# A nanobody against an archaeal YhbY protein

A surface that mixes charged and hydrophobic side chains asks a binder to bury the nonpolar patches without stranding the charges beside them. The target, a YhbY family RNA-binding protein from *Thermosphaera aggregans*, presents such a surface across its helices and loops. All structures and binding effects described here come from computation, not experiment.

Target sequence: MDEEVRGEDFRERLKERRRGKVDIRIGKKGVTESLLEEVRRRLEKQGVVKVKVLKSARAEPGFNREEFAEEVARAVGGVLREVKGYTFIIVKKDR

Starting nanobody: QVQLVESGGGLVQPGRSLRLSCAASGYISSDNGKAWYRQAPGKQRELVASISSKGSTNYADSVKGRFTISRDNGKNTVYLQMNSLKPEDTAVYYCNVNYFNYWGQGTQVTVSS

Structure prediction before any mutation:
Amino acid sequence: MDEEVRGEDFRERLKERRRGKVDIRIGKKGVTESLLEEVRRRLEKQGVVKVKVLKSARAEPGFNREEFAEEVARAVGGVLREVKGYTFIIVKKDR
Amino acid sequence: QVQLVESGGGLVQPGRSLRLSCAASGYISSDNGKAWYRQAPGKQRELVASISSKGSTNYADSVKGRFTISRDNGKNTVYLQMNSLKPEDTAVYYCNVNYFNYWGQGTQVTVSS
């Protein structure tokens, strides 16, 4: 695989997410197996995924957005790149 | 997929101890935080103890000083050491991956004379 071309595609996909593109929204069902599989699939395909936590998924007292984001990233084998408000960006882990 | 299997429950007299285990399988990439919850008949499920991915622990006031959560990352297992058991500790105990909608079937703990 051409490492240089992959690196530029990655940077462009990351820019799109930083500008506001959201791939996955977590709603009242919360974090389920199907949600994590979808995050993994997008992460594998595009190297980056942006997740938004909807109000219905974060209504409980004591919700910690940074901790939540880290737990999702760990579960899918990705690296947490950014947490901003109730969105976060996960990138594919290089070996 | 993630599977959680609780064990170690039983019938014990007040003042005795039990140790619960939760074996997790299907993790592919990380050691997520874990928690123990319990549910007595007619009551809501309540948090008993949690341990974060970074090792920080938290306990319900009703079990502080008596229960200890710990983990063995090499075995992908989390434990709940329950000392000085009381009848009000009677419940089904569930293992949970923090923030996630993953639950085991639970293990029954009954504290009775």

Numbering is sequential along each chain, not by an antibody scheme. Each mutant is built on, and compared with, the best design so far. Swapped residues always belong to the binder.

## The binder's CDR1 and CDR3 loops

The first mutant has glycine in place of Asp31, a CDR1 residue that only grazes target Arg74. Affinity is expected to stay about the same, and the starting design is retained. Glycine also grazes the arginine, suggesting that the carboxylate contributes little.

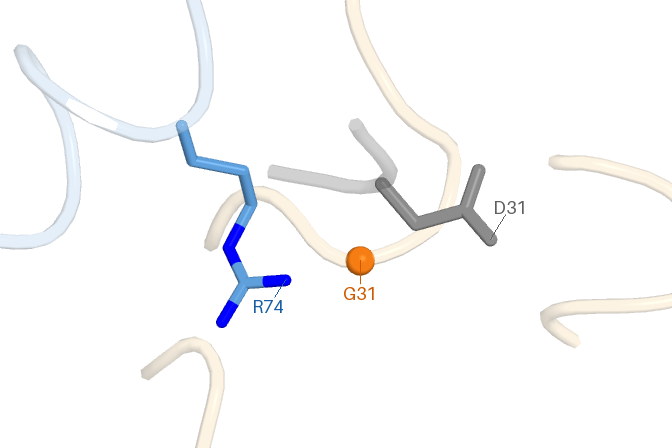
Glycine in place of Asp31 beside target Arg74, with the old side chain gray, the new residue orange and the target blue. Dashes in these pictures mark polar contacts in a single prediction; the discussion ignores those that don't recur across predictions.

Next come proline in place of Ile28, leucine in place of Asp31 and leucine in place of Tyr99. Ile28 has no steady contact, whereas Tyr99, in CDR3, lies against target Glu67, Phe68 and Glu71 and hydrogen-bonds to Glu67. The combination is expected to reduce affinity. No reliable binding geometry emerges; losing the tyrosine's ring and hydroxyl is one possible cause.

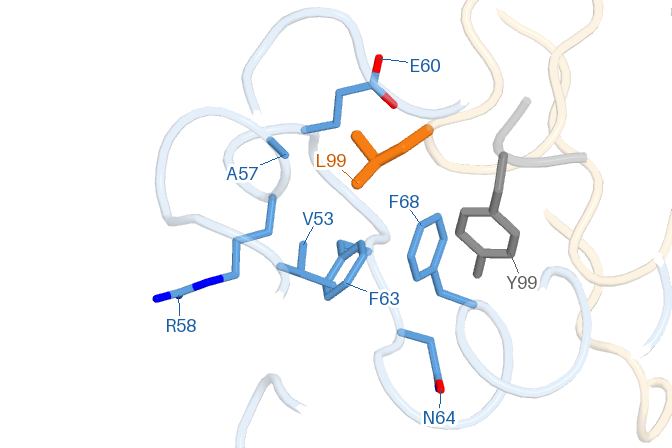
Leucine in place of Tyr99, with target residues including Phe63, Asn64 and Phe68.

Phenylalanine in place of Asn101 alters a CDR3 residue whose backbone pairs with that of target Val31. This swap is expected to reduce affinity and leaves the binding mode uncertain. A bulky ring may be hard to fit where the two backbones approach so closely.

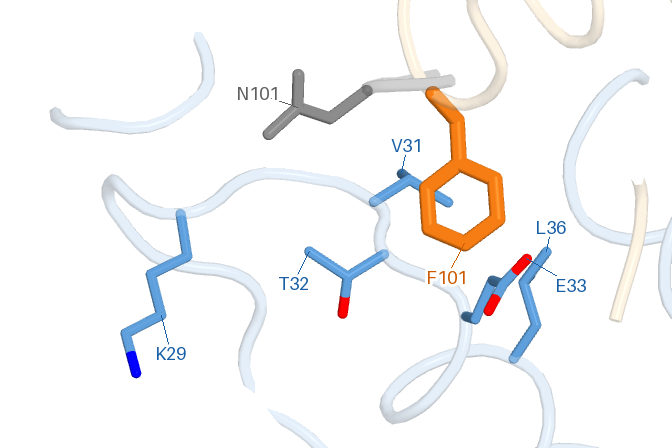
Phenylalanine in place of Asn101, overlaid on the earlier pose near target Lys29, Val31 and Thr32.

Another mutant combines glutamine in place of Asp31, tyrosine in place of Asn32 and lysine in place of Tyr102. Asn32 hydrogen-bonds to target Glu71 and touches Arg74 and Ala75, while Tyr102 covers target Thr32, Glu33 and Leu36. Reduced affinity is expected. With no dependable model of the complex, the loss cannot be assigned to any one swap.

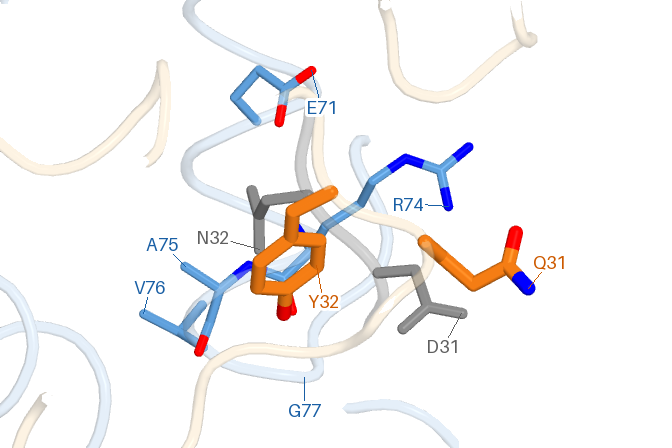
Tyrosine in place of Asn32 and glutamine in place of Asp31, overlaid on the earlier pose near target Glu71, Arg74 and Ala75.

Threonine in place of Asn32, aspartate in place of Gly33 and alanine in place of Tyr99 change three residues that contact target Glu71, Gly33 doing so through a backbone hydrogen bond. Together they are expected to reduce affinity. The geometry is unresolved, but an added acid near the glutamate and a missing aromatic ring could both be costly.

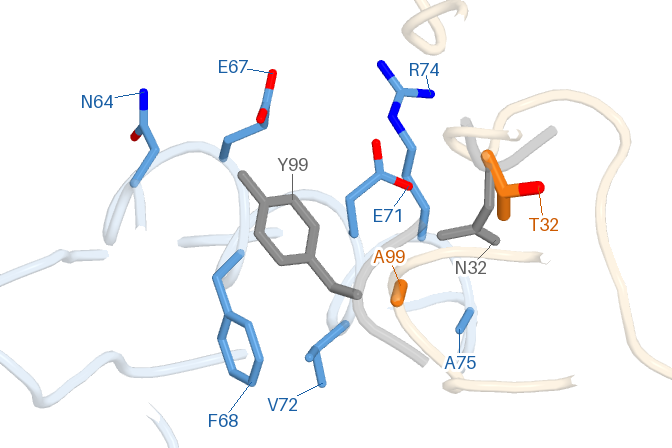
Alanine in place of Tyr99 and threonine in place of Asn32, overlaid on the earlier pose near target Glu67, Phe68 and Glu71.

Valine in place of Asp31 revisits the glancing contact with target Arg74. It is expected to enhance affinity greatly, and this mutant becomes the best design so far. Valine rests against the arginine, while binder Ile28 reaches target Ala75 and framework Tyr37 hydrogen-bonds to target Glu60. Since glycine made little difference, the gain probably reflects added packing rather than removal of the charge alone.

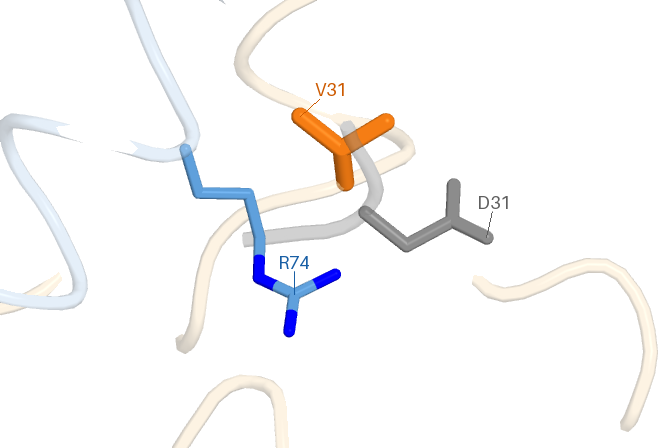
Valine in place of Asp31 beside target Arg74.

## The target's loops and nearby glutamates

Aspartate in place of Asn101 changes a residue that now bonds to the backbones of both target Lys29 and target Val31. The expected effect is reduced affinity. Aspartate keeps the Val31 pairing and touches target Thr32, but the Lys29 bond disappears. Although new hydrogen bonds form elsewhere, CDR1 loses its packing against target Arg74 and Ala75, which may outweigh them.

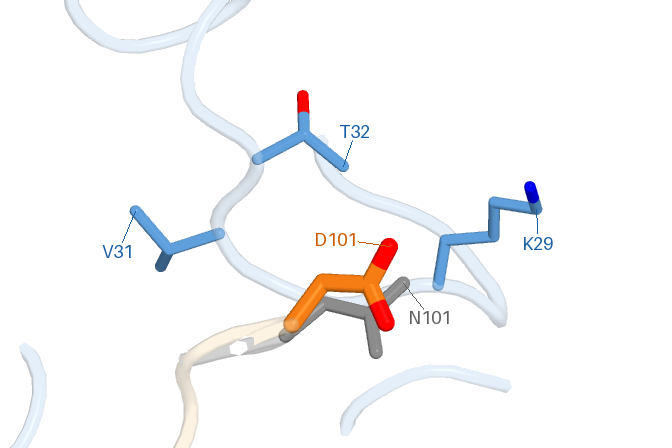
Aspartate in place of Asn101, with target Lys29, Val31 and Thr32.

Arginine in place of Asn98 lengthens a CDR3 side chain that only brushes target Glu67. This swap is expected to enhance affinity and is carried forward alongside the valine. Arginine forms salt bridges with target Glu60 and Glu67 and hydrogen-bonds to the Gly62 backbone, so its reach and positive charge likely suit this acidic patch. Binder Tyr99 gains a bond to the target Asn64 backbone, while a few contacts lapse, including that between binder Asn101 and target Lys29.

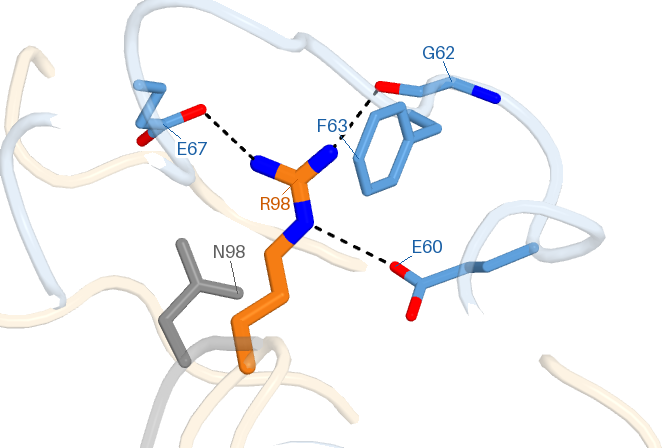
Arginine in place of Asn98, with target Glu60, Gly62, Phe63 and Glu67.

## The hydrophobic patch and its rim

Tyrosine in place of binder Val31 is joined by serine in place of Tyr99 and leucine in place of Phe100. The valine rests on target Arg74, Tyr99 now lies against target Phe63, Glu67 and Phe68, and Phe100 contacts target Val31, Leu36, Glu71 and Ala75. A large reduction in affinity is expected. No credible pose is found, perhaps because both rings covering the nonpolar patch are gone.

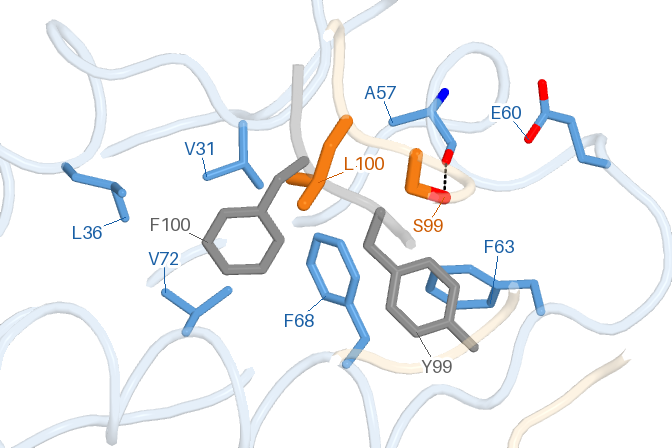
Serine in place of Tyr99 and leucine in place of Phe100, with target residues including Val31, Leu36, Phe63 and Phe68.

The next mutant carries lysine in place of Ser53, phenylalanine in place of Tyr99 and leucine in place of Tyr102. Ser53, in CDR2, bonds through its backbone to target Glu67; Tyr99 also bonds to Glu67, and Tyr102 to target Glu33. These swaps are expected to reduce affinity sharply, and the binding mode is uncertain. Loss of the tyrosine hydroxyls could matter, though the lysine's effect cannot be separated out.

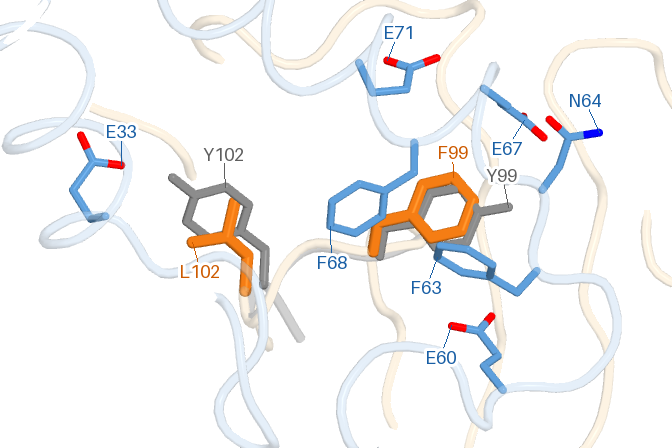
Phenylalanine in place of Tyr99 and leucine in place of Tyr102, with target residues including Glu33, Phe63 and Glu67.

Aspartate in place of Ser52, which skims target Glu67, accompanies alanine in place of the salt-bridging Arg98 and tryptophan in place of Phe100 on the nonpolar patch. Affinity is expected to fall steeply. The complex cannot be modelled reliably, but removing a positive charge and adding a negative one near Glu67 is plausibly unfavorable. The larger ring may also fit poorly.

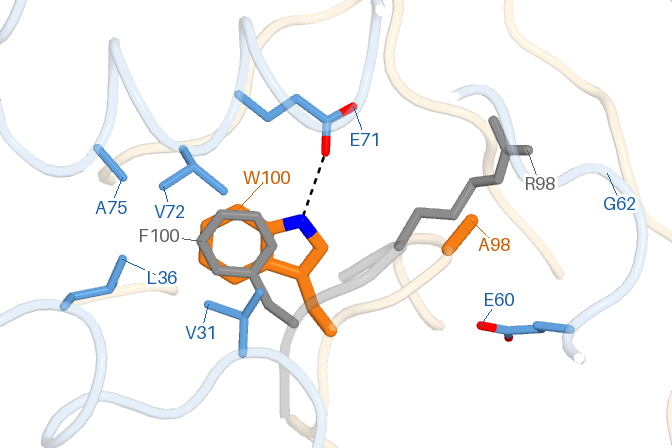
Tryptophan in place of Phe100 and alanine in place of Arg98, with target residues including Val31, Leu36 and Glu60.

Isoleucine in place of Tyr27, tyrosine in place of Asn32 and methionine in place of Tyr99 span CDR1 and CDR3. Tyr27 lightly touches target Glu33, Leu36, Arg40 and Ala75, Asn32 now only grazes Glu71 and Arg74, and Tyr99 sits against Phe63 and Phe68. The mutant is expected to reduce affinity markedly. Its placement is unresolved; flexible methionine may be a poor substitute for the ring.

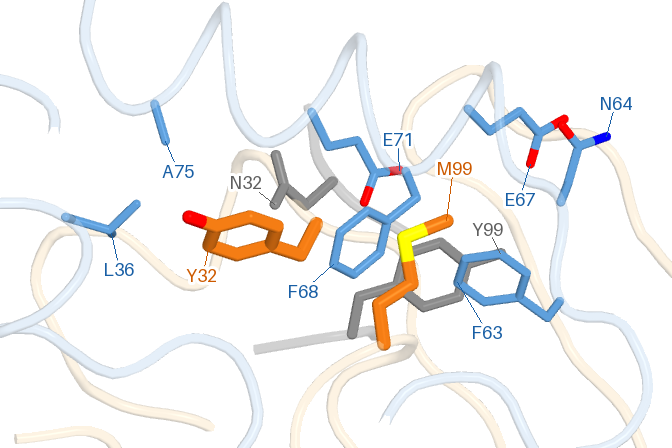
Methionine in place of Tyr99 and tyrosine in place of Asn32, with target residues including Phe63, Phe68 and Glu71.

Valine in place of Asn58, a CDR2 residue just touching target Pro61 and Gly62, comes with asparagine in place of Tyr99 and leucine in place of Phe100, the two rings on the nonpolar patch. Greatly reduced affinity is expected. Valine packs against Pro61, and asparagine touches target Phe68 and bonds to Glu71, but loses Phe63. Leucine retains only target Val31, and binder Arg98 loses its bridge to Glu60. The smaller side chains appear to cover the patch inadequately.

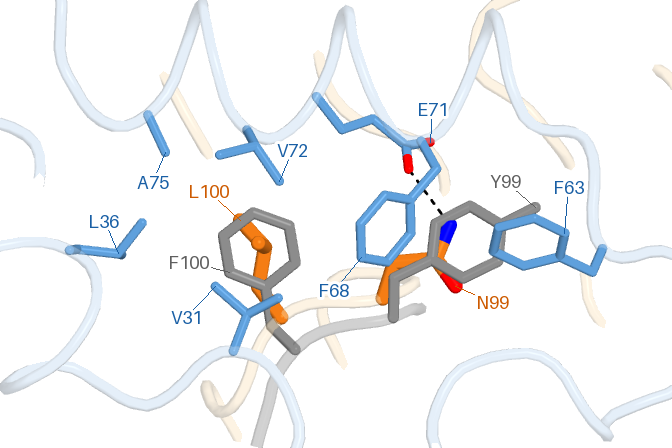
Asparagine in place of Tyr99 and leucine in place of Phe100, with target residues including Val31, Leu36, Phe63 and Phe68.

## The helices facing CDR1

Tryptophan in place of Tyr27 enlarges a residue in loose contact with target Glu33, Leu36, Arg40 and Ala75. It is expected to reduce affinity substantially. Tryptophan bonds to Glu33 and packs against Glu33, Leu36 and Ala75, but binder Phe100 loses Leu36, Tyr102 its bond to Glu33, and Arg98 its bridge to Glu60. The new ring seems to gain contacts at the expense of CDR3.

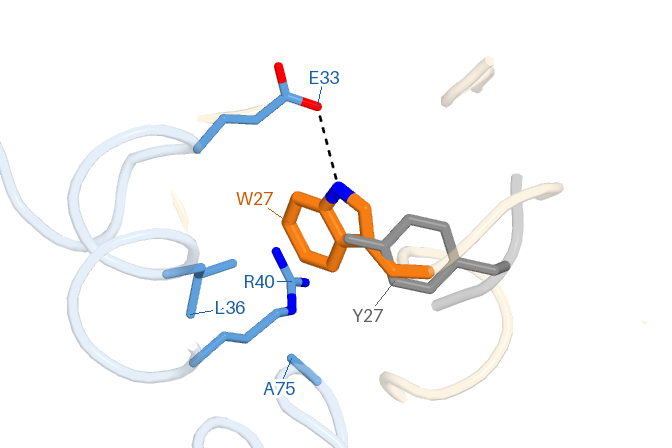
Tryptophan in place of Tyr27, with target Glu33, Leu36, Arg40 and Ala75.

Phenylalanine in place of Tyr27 and tyrosine in place of Asn32, both at lightly contacting positions, are combined with isoleucine in place of Tyr99, which lies against target Phe63 and Phe68. The expectation is a large reduction in affinity, with no trustworthy pose. Replacing Tyr99 is again a suspect, although it is not tested alone.

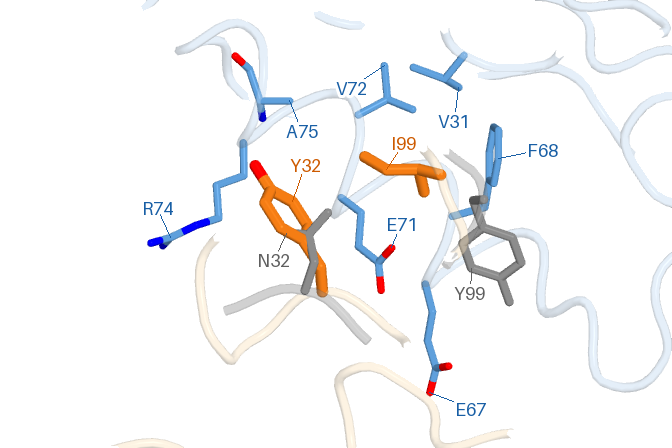
Isoleucine in place of Tyr99 and tyrosine in place of Asn32, with target residues including Phe68, Glu71 and Arg74.

Glycine in place of binder Val31, tyrosine in place of Asn32 and aspartate in place of Asn101 are made together. The valine rests on target Arg74, Asn32 grazes Glu71 and Arg74, and Asn101 pairs with the target Val31 backbone and touches Thr32. The combination is expected to enhance affinity and is kept. Glycine's backbone bonds to Arg74, tyrosine packs against Glu71 and Arg74 and bonds to the Ala75 backbone, and aspartate preserves the asparagine's contacts. Binder Gly33 loses its bond to Glu71, and Tyr99 its contacts with Glu67. Tyrosine may take over the valine's packing role, and position 101 no longer has a Lys29 bond to lose, but no swap can be credited individually.

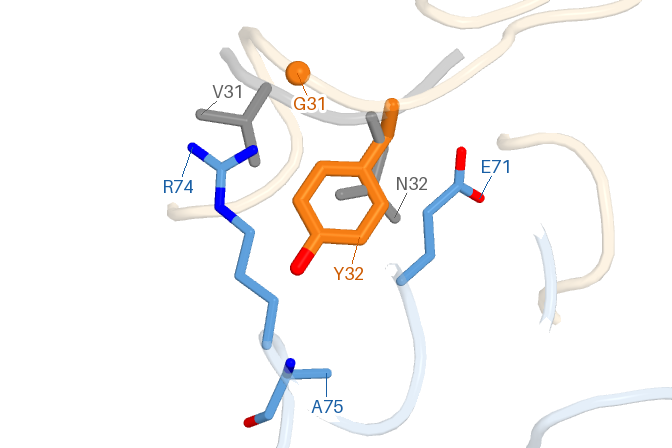
Tyrosine in place of Asn32 and glycine in place of binder Val31, with target Glu71, Arg74 and Ala75.

## The complete interface

This last mutant is the best design overall, differing from the start by Gly31, Tyr32, Arg98 and Asp101. Its interface is modelled with confidence, and its affinity is expected to be greatly enhanced over that of the starting nanobody.

Final nanobody: QVQLVESGGGLVQPGRSLRLSCAASGYISSGYGKAWYRQAPGKQRELVASISSKGSTNYADSVKGRFTISRDNGKNTVYLQMNSLKPEDTAVYYCNVRYFDYWGQGTQVTVSS

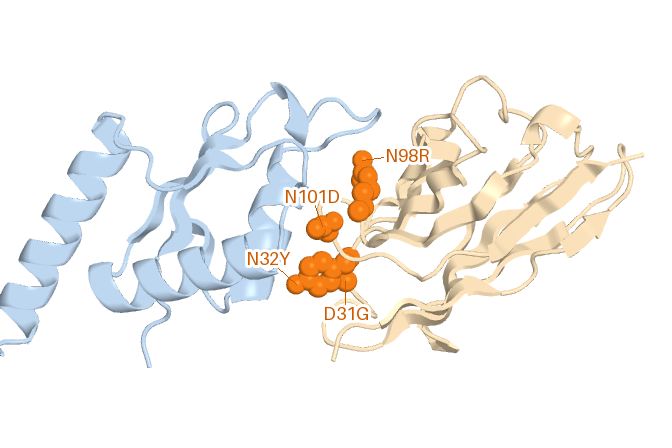
The final complex, with the target pale blue, the binder pale orange and the side chains that differ from the start as orange spheres.

The predictions favor an interface centered on CDR3. Binder position 98 calls for a long, positive side chain reaching target Glu60 and Glu67. Tyr99 covers target Phe63 and Phe68, and Phe100 covers target Val31, Leu36 and Ala75. Every mutant replacing either ring is expected to bind more weakly, although all carry other swaps too. Position 101 suits a compact polar residue that preserves backbone pairing with target Val31, with aspartate favored only in the final combination, while Tyr102 supplies a hydrogen bond to target Glu33.

In CDR1, the models favor packing against target Arg74, either from valine at position 31 or from tyrosine at 32 beside a glycine. They argue against phenylalanine at 101, tryptophan at 27, and peripheral contacts gained by displacing CDR3.